# Side-chain changes in a minibinder against a STAS/SEC14 domain-containing protein

The target is a STAS/SEC14 domain-containing protein. Its site is largely hydrophobic and is formed mainly by helices, with several strand residues. The binder has 75 residues and three helices.

Target sequence: MLTIIPDLPDHIFGVRASGEVTKDDLQQVLLPGLEKQSEQYKEIYYLLVLETDVQNFTAGAWIQDLIAGIKHLTEWKKIAIVTDQQAVEKFTDIFSYISPGEAKGYKLSELPIAIGWLSHKA

Starting binder sequence: MFGPMHIIKFAVLLYENPDNPRKGYEQFVSLLSDILAEFERQATSEAERELYEAVKSEVERDLKLLEKYVEKLEQ

Computed backbone of the complex, before any changes:
């Protein structure tokens, strides 16, 4: 399930992923939210709070994530991933290698720090 | 470019294979191949097939970059 995180600065689009993440979650929540940010700002500041394992993403969800990536290829400005999964420590290094945008990983307890970082426009 | 969900999945695969990042990469390639095959199967309109080809091309480009990243980890 994807739910929108309320009360973020207007330029930040944030979602919480919990339980099973489906094609419909991405089609109804993620893609419209990214499109709105793209139309309004032409840059995407994205917060993903990952409270579930990536194993819980359906094949349809992965397909929709690929579509989202190509639709906004040049617009990704800052990405914060918030999760207690230890693999998050590798996220920043990998993302920095393949993208000109900035990305950071945070623990769930660090959510306010992640929001603070996204709040500073690059 | 891969979105953050894909990058986290790749990070997990590398984390699970700390002494063999090539294995983690190969597992990620296998996953993407399965996803693309399902996307191709679902793409029935010309618009959907054109989107599929664009996605496939971008995935192939991004995988070349990730392979270079893995090669640096192996050095």

One helical stretch of the target presents Trp62, Ile63, Asp65, Leu66, Ile67 and Ile70, and another presents Lys90, Phe91, Ile94, Tyr97 and Ile98. All complexes described here are computed models, and the binding outcomes are predictions drawn from them, not measurements.

Each variant makes one change in the binder and is compared with the current lead, initially the starting design.

## 1. Ala54Asn

Grafting Ala54Asn onto the current lead leaves its predicted grip on the target about the same. Ala54, in helix 3, only grazes target Ile70. The more polar asparagine finds no lasting partner, while neighbouring binder Val55 picks up Ile70. The position appears peripheral, and alanine stays.

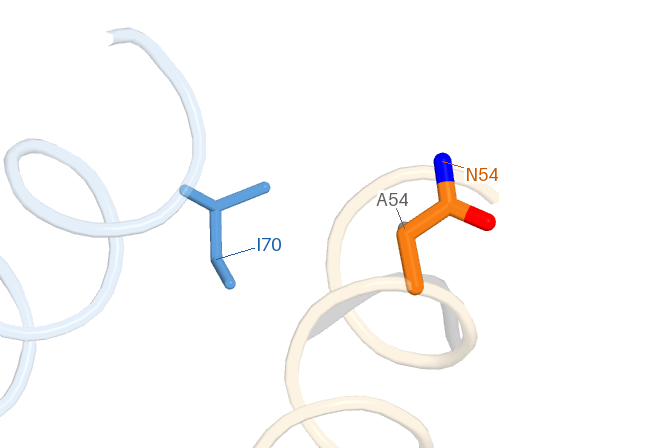
Ala54Asn beside target Ile70, with the old side chain in gray, the new one in orange and the target in blue. Throughout, dashed lines are the polar contacts of just the one model drawn; the text follows the consensus of the predictions, so the two can differ.

## 2. Glu58Asn

When Glu58Asn is introduced, predicted binding improves. Glu58 in helix 3 lies against target Ile70 and Leu73, which the shorter, neutral asparagine only brushes. Withdrawing a charge from this hydrophobic patch may be the benefit.

Elsewhere, binder Met5 gains a backbone hydrogen bond to target Asp65, and binder Ile8 and Asp62 reach target Leu50 and Ile98, respectively, although some N-terminal contacts lapse. This variant becomes the current lead.

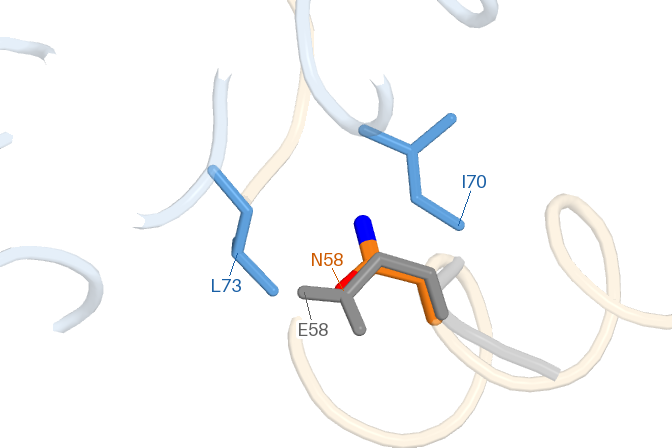
Glu58Asn with target Ile70 and Leu73.

## 3. Phe39Leu

For the Phe39Leu variant, binding is expected to be weaker than the current lead's. Phe39 in helix 2 spans target Ile63 and Ile67, whereas leucine just skims Ile63. Both residues are hydrophobic, so the ring's reach and broad face probably matter. Phenylalanine is retained.

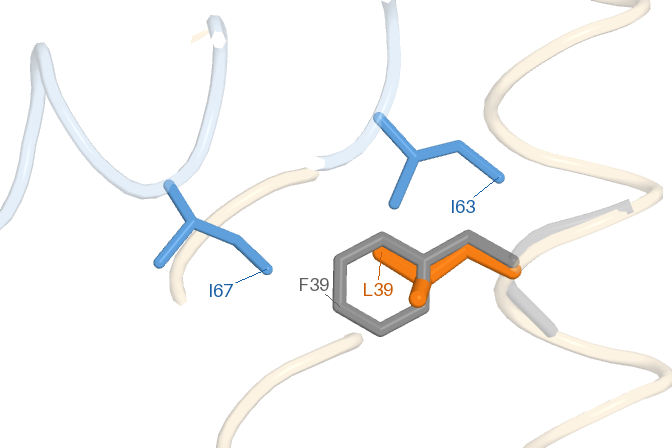
Phe39Leu with target Ile63 and Ile67.

## 4. Leu14Phe

On this prediction, Leu14Phe would make binding weaker. Leu14 in helix 1 rests against target Lys90 and Ile94, and phenylalanine keeps only Ile94. Binder Met1 and Asp62 also lose target Ile98, and binder Lys9 loses target Trp62. The bulkier ring may shift how the binder sits, and the change is set aside.

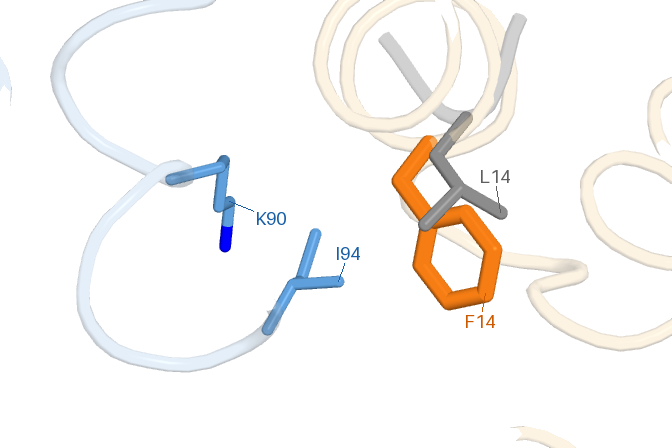
Leu14Phe with target Lys90 and Ile94.

## 5. Pro4Trp

Checked in silico, Pro4Trp looks neutral. Pro4, at the start of helix 1, contacts target Tyr46 and Trp76. Tryptophan keeps Tyr46, trades Trp76 for target Leu48 and adds a backbone hydrogen bond to target Asp65, while binder Ala11 loses target Ala87. Gains and losses may cancel, and proline stays.

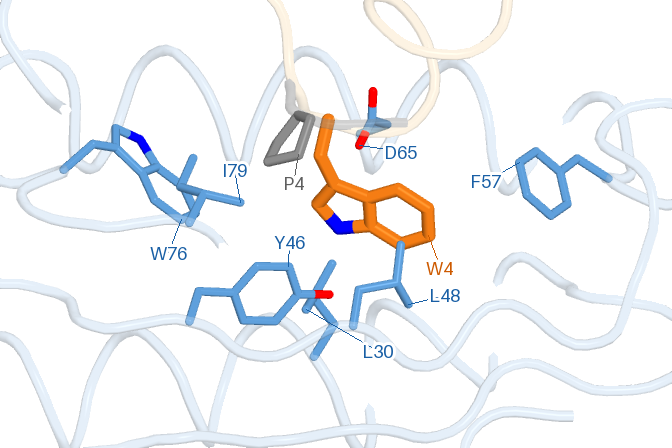
Pro4Trp among target residues including Tyr46, Leu48, Asp65 and Trp76.

## 6. Gly3His

Grafting Gly3His onto the current lead loosens its modelled grip. Gly3, in the N-terminal loop, makes only glancing contact with target Asp65, Leu66 and Gly69. Histidine hydrogen-bonds to target Tyr46 and Asp65 and leans on target Trp76.

However, binder Pro4 loses that same Trp76, and binder Met5 loses both target Leu26 and its backbone hydrogen bond to Asp65. The new side chain seems to gain partners at its neighbours' expense, and glycine is kept.

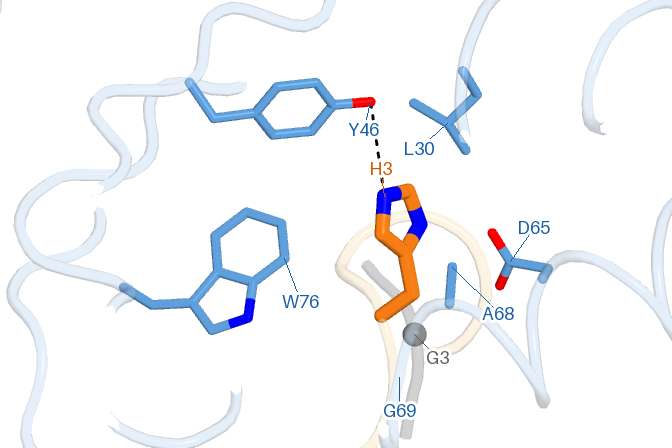
Gly3His among target residues including Tyr46, Asp65, Gly69 and Trp76.

## 7. Tyr69Phe

When Tyr69Phe is introduced, computed binding declines. Either ring at this helix 3 position contacts target Asp93, Ile94 and Tyr97, so the contacts do not explain the result. The hydroxyl may offer a useful polar interaction: Tyr69 hydrogen-bonds to Asp93 in the starting design, although not in the current lead. Tyrosine remains.

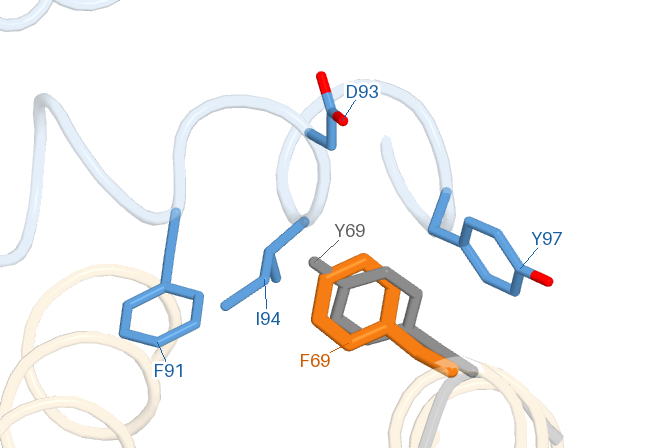
Tyr69Phe with target Phe91, Asp93, Ile94 and Tyr97.

## 8. Pro4Gln

For the Pro4Gln variant, expected binding is on par with the current lead's. Glutamine preserves the contact with target Tyr46 and exchanges target Trp76 for Ile79. Together with the tryptophan result, this suggests that the first turn of helix 1 accepts quite different side chains here. The lead is unchanged.

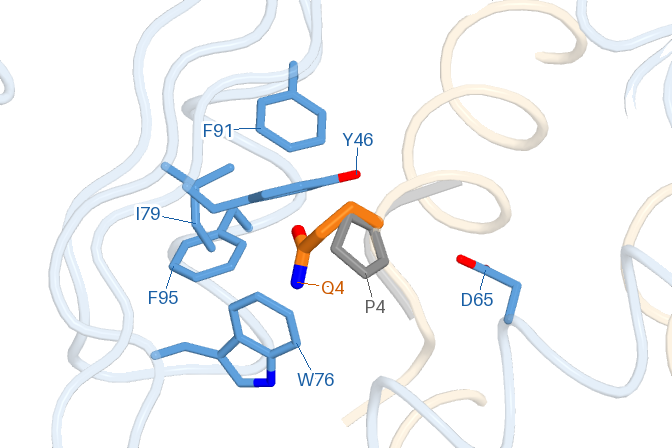
Pro4Gln among target residues including Tyr46, Trp76 and Ile79.

## 9. Leu65Phe

On this prediction, Leu65Phe would make little difference to binding. Leu65 in helix 3 sits against target Ile98, while phenylalanine lightly touches both Tyr97 and Ile98 of the target. Binder Tyr15 also gains target Lys90. The larger ring apparently fits no more closely, and leucine is kept.

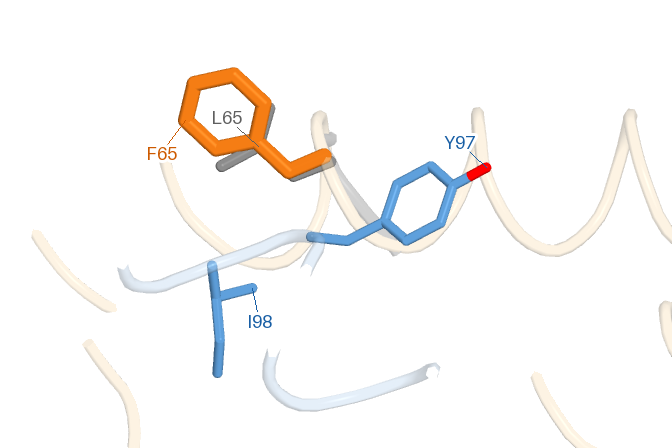
Leu65Phe with target Tyr97 and Ile98.

## 10. Tyr69Ala

Evaluated computationally, Tyr69Ala looks like a step down. Alanine still meets target Tyr97 but no longer reaches target Asp93 or Ile94, and binder Ile7 loses Ile94 as well. Since phenylalanine also falls short, the position appears to favor the whole tyrosine side chain, which is retained.

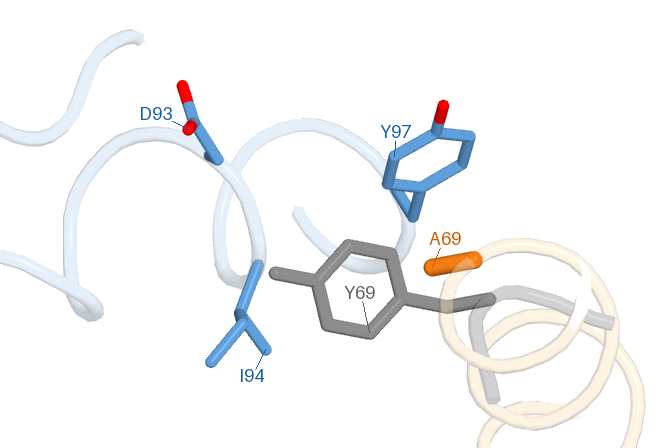
Tyr69Ala with target Asp93, Ile94 and Tyr97.

## 11. Val55Trp

Adding Val55Trp to the current lead greatly loosens its predicted grip. Val55 in helix 3 nestles against target Leu66, but tryptophan makes no stable contact with the target. Binder Phe39 and Leu51 both lose target Ile67 too. The indole is probably too large for this space and disturbs the surrounding packing. Valine stays.

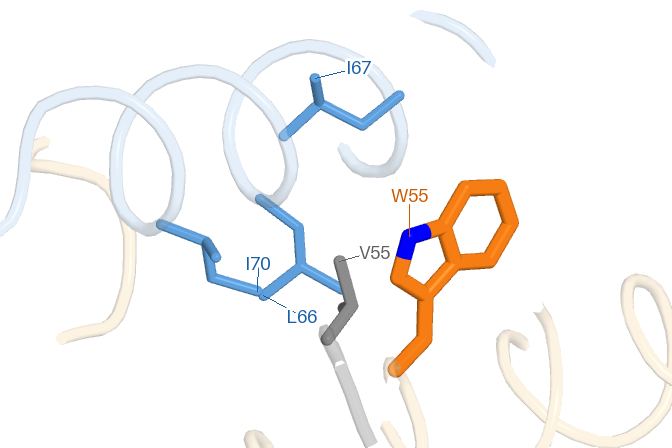
Val55Trp with target Leu66, Ile67 and Ile70.

## 12. Leu31Phe

When Leu31Phe is introduced, predicted binding improves greatly. Leu31 in helix 2 has no persistent target partner, whereas phenylalanine reaches target Trp62, plausibly forming a favorable contact between aromatic rings.

Binder Ile35 also gains target Ala59. Binder Met5 trades target Leu26 for the strand residues Leu48 and Leu50, while binder Ile8 loses target Val54. This variant, carrying both Asn58 and Phe31, becomes the current lead.

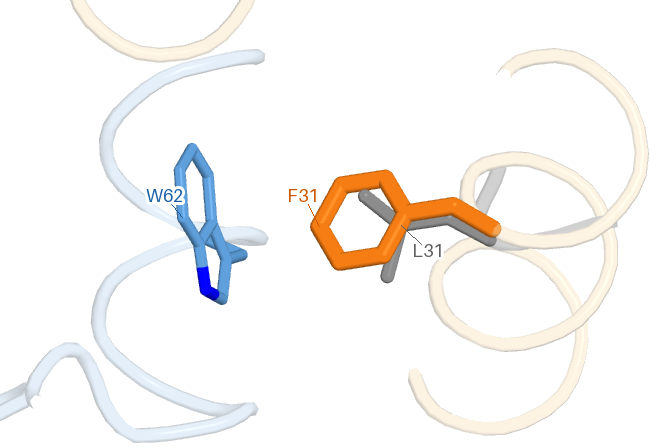
Leu31Phe with target Trp62.

## 13. Phe31Val

For the Phe31Val variant, binding is expected to be far weaker than the current lead's. The contact with target Trp62 disappears, and binder Ile35 loses target Ala59, although binder Ile8 regains target Val54. Valine is hydrophobic but presumably too short to replace the ring. Phenylalanine stays.

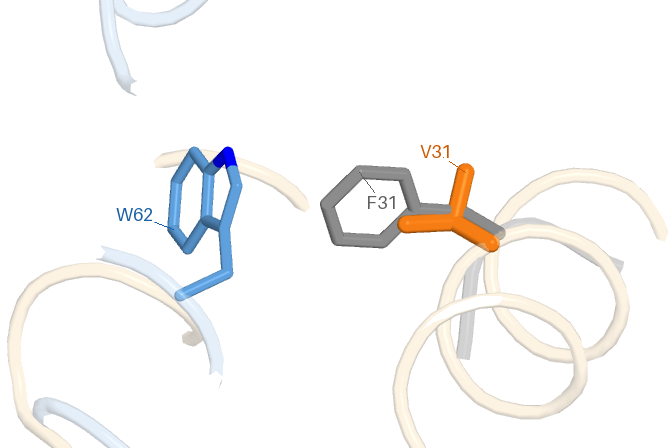
Phe31Val with target Trp62.

## 14. Phe31Ile

On this prediction, Phe31Ile would make binding much weaker. Isoleucine also fails to hold target Trp62. Binder Ile35 again loses target Ala59, and binder Met5 swaps target Leu50 for Leu26. Leucine, valine and isoleucine all trail phenylalanine widely, suggesting that hydrophobicity alone is insufficient here. The lead stands.

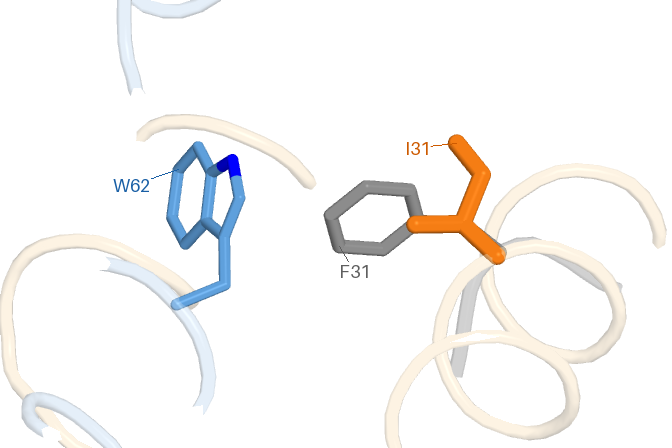
Phe31Ile with target Trp62.

## 15. Leu14Val

Checked in silico, Leu14Val looks about even with the current lead. Valine gives up leucine's contacts with target Lys90 and Ile94, while the N-terminal contacts rearrange with both gains and losses. Set beside Leu14Phe, this suggests that the position tolerates trimming better than added bulk. Leucine is carried forward.

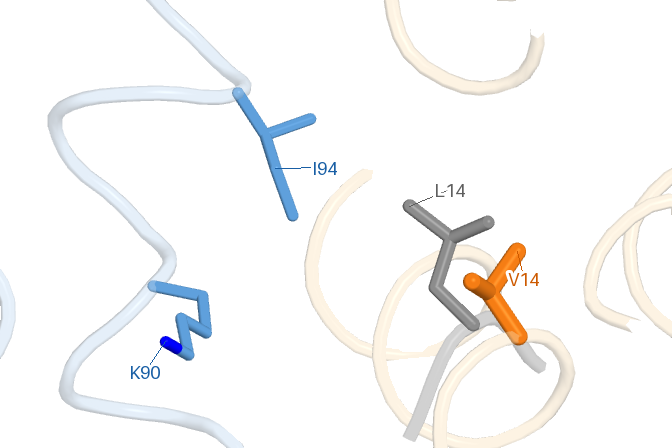
Leu14Val with target Lys90 and Ile94.

## 16. Phe31Thr

Grafting Phe31Thr onto the current lead loosens its predicted grip. The small, polar threonine does not engage target Trp62, and binder Met5 loses target Leu50. The penalty is smaller than for valine or isoleucine, perhaps because binder Ile35 keeps target Ala59 and binder Val55 gains target Ile67. The change is not adopted.

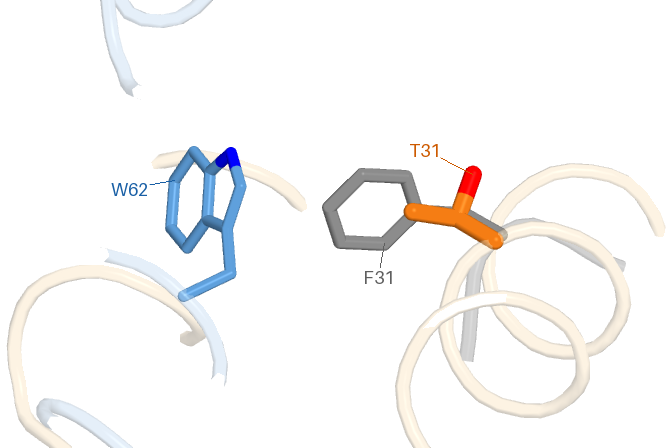
Phe31Thr with target Trp62.

## 17. His6Ser

When His6Ser is introduced, modelled binding holds steady. His6 in helix 1 lies against target Trp62, Asp65 and Leu66, with backbone and side-chain hydrogen bonds to Asp65. Serine sheds the packing but preserves the hydrogen bonding, which may be the more important role. New contacts from binder Val55 to target Ile67 and from binder Leu66 to target Ile94 could also compensate. Histidine stays.

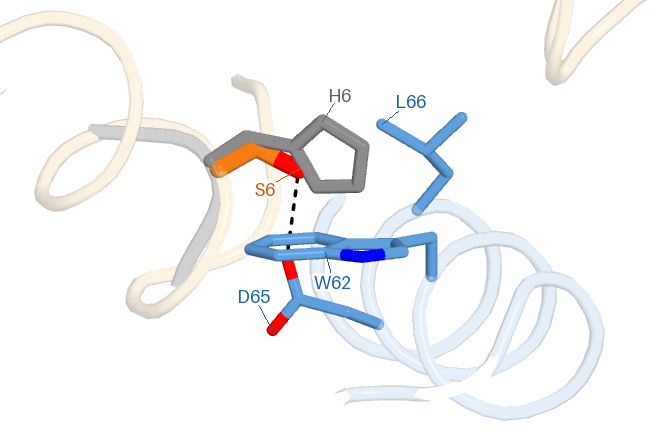
His6Ser with target Trp62, Asp65 and Leu66.

## 18. Phe31Tyr

For the Phe31Tyr variant, binding is expected to be weaker than the current lead's. Tyrosine maintains the contact with target Trp62 and adds a hydrogen bond to it, but binder Met5 loses target Leu50 and binder Asn58 loses target Ile70. Accommodating a hydroxyl in these hydrophobic surroundings may cost more than the bond returns. Phenylalanine is retained.

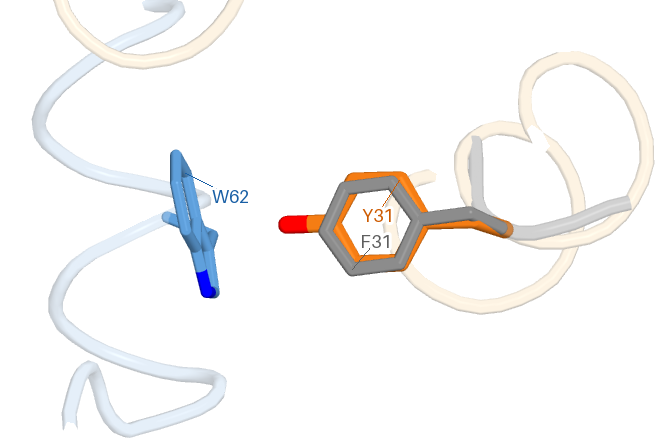
Phe31Tyr with target Trp62.

## The best design and what the target favors

The best design combines Glu58Asn and Leu31Phe. It is predicted to bind far better than the starting design, and its interface is modelled with confidence.

Final binder sequence: MFGPMHIIKFAVLLYENPDNPRKGYEQFVSFLSDILAEFERQATSEAERELYEAVKSNVERDLKLLEKYVEKLEQ

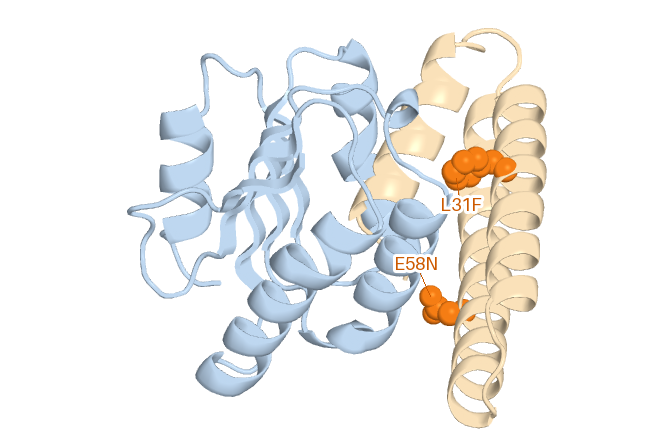
The final complex, with the target in pale blue, the binder in pale orange and the changed side chains, Phe31 and Asn58, as orange spheres.

In the models, helix 1 carries much of the interface. Binder Met5, Ile7 and Ile8 cover hydrophobic target residues including Leu48, Leu50 and Phe91, although no variant tests these positions. Binder position 6 hydrogen-bonds to target Asp65, a role that either histidine or serine can fill.

On helix 2, the predictions favor phenylalanine at position 31, against target Trp62, and at position 39, across target Ile63 and Ile67. On helix 3, they favor a compact valine at 55 against target Leu66, neutral asparagine over glutamate at 58 beside target Ile70, and tyrosine at 69 against target Asp93, Ile94 and Tyr97. Binder positions 4, 54 and 65 tolerate the substitutions examined.

The predictions disfavor extra bulk at binder positions 3, 14 and 55, smaller side chains at 39 and 69, and aliphatic or hydroxyl-bearing replacements for Phe31. Overall, they reward close hydrophobic and aromatic fit more than added hydrogen bonds that come at the expense of existing contacts.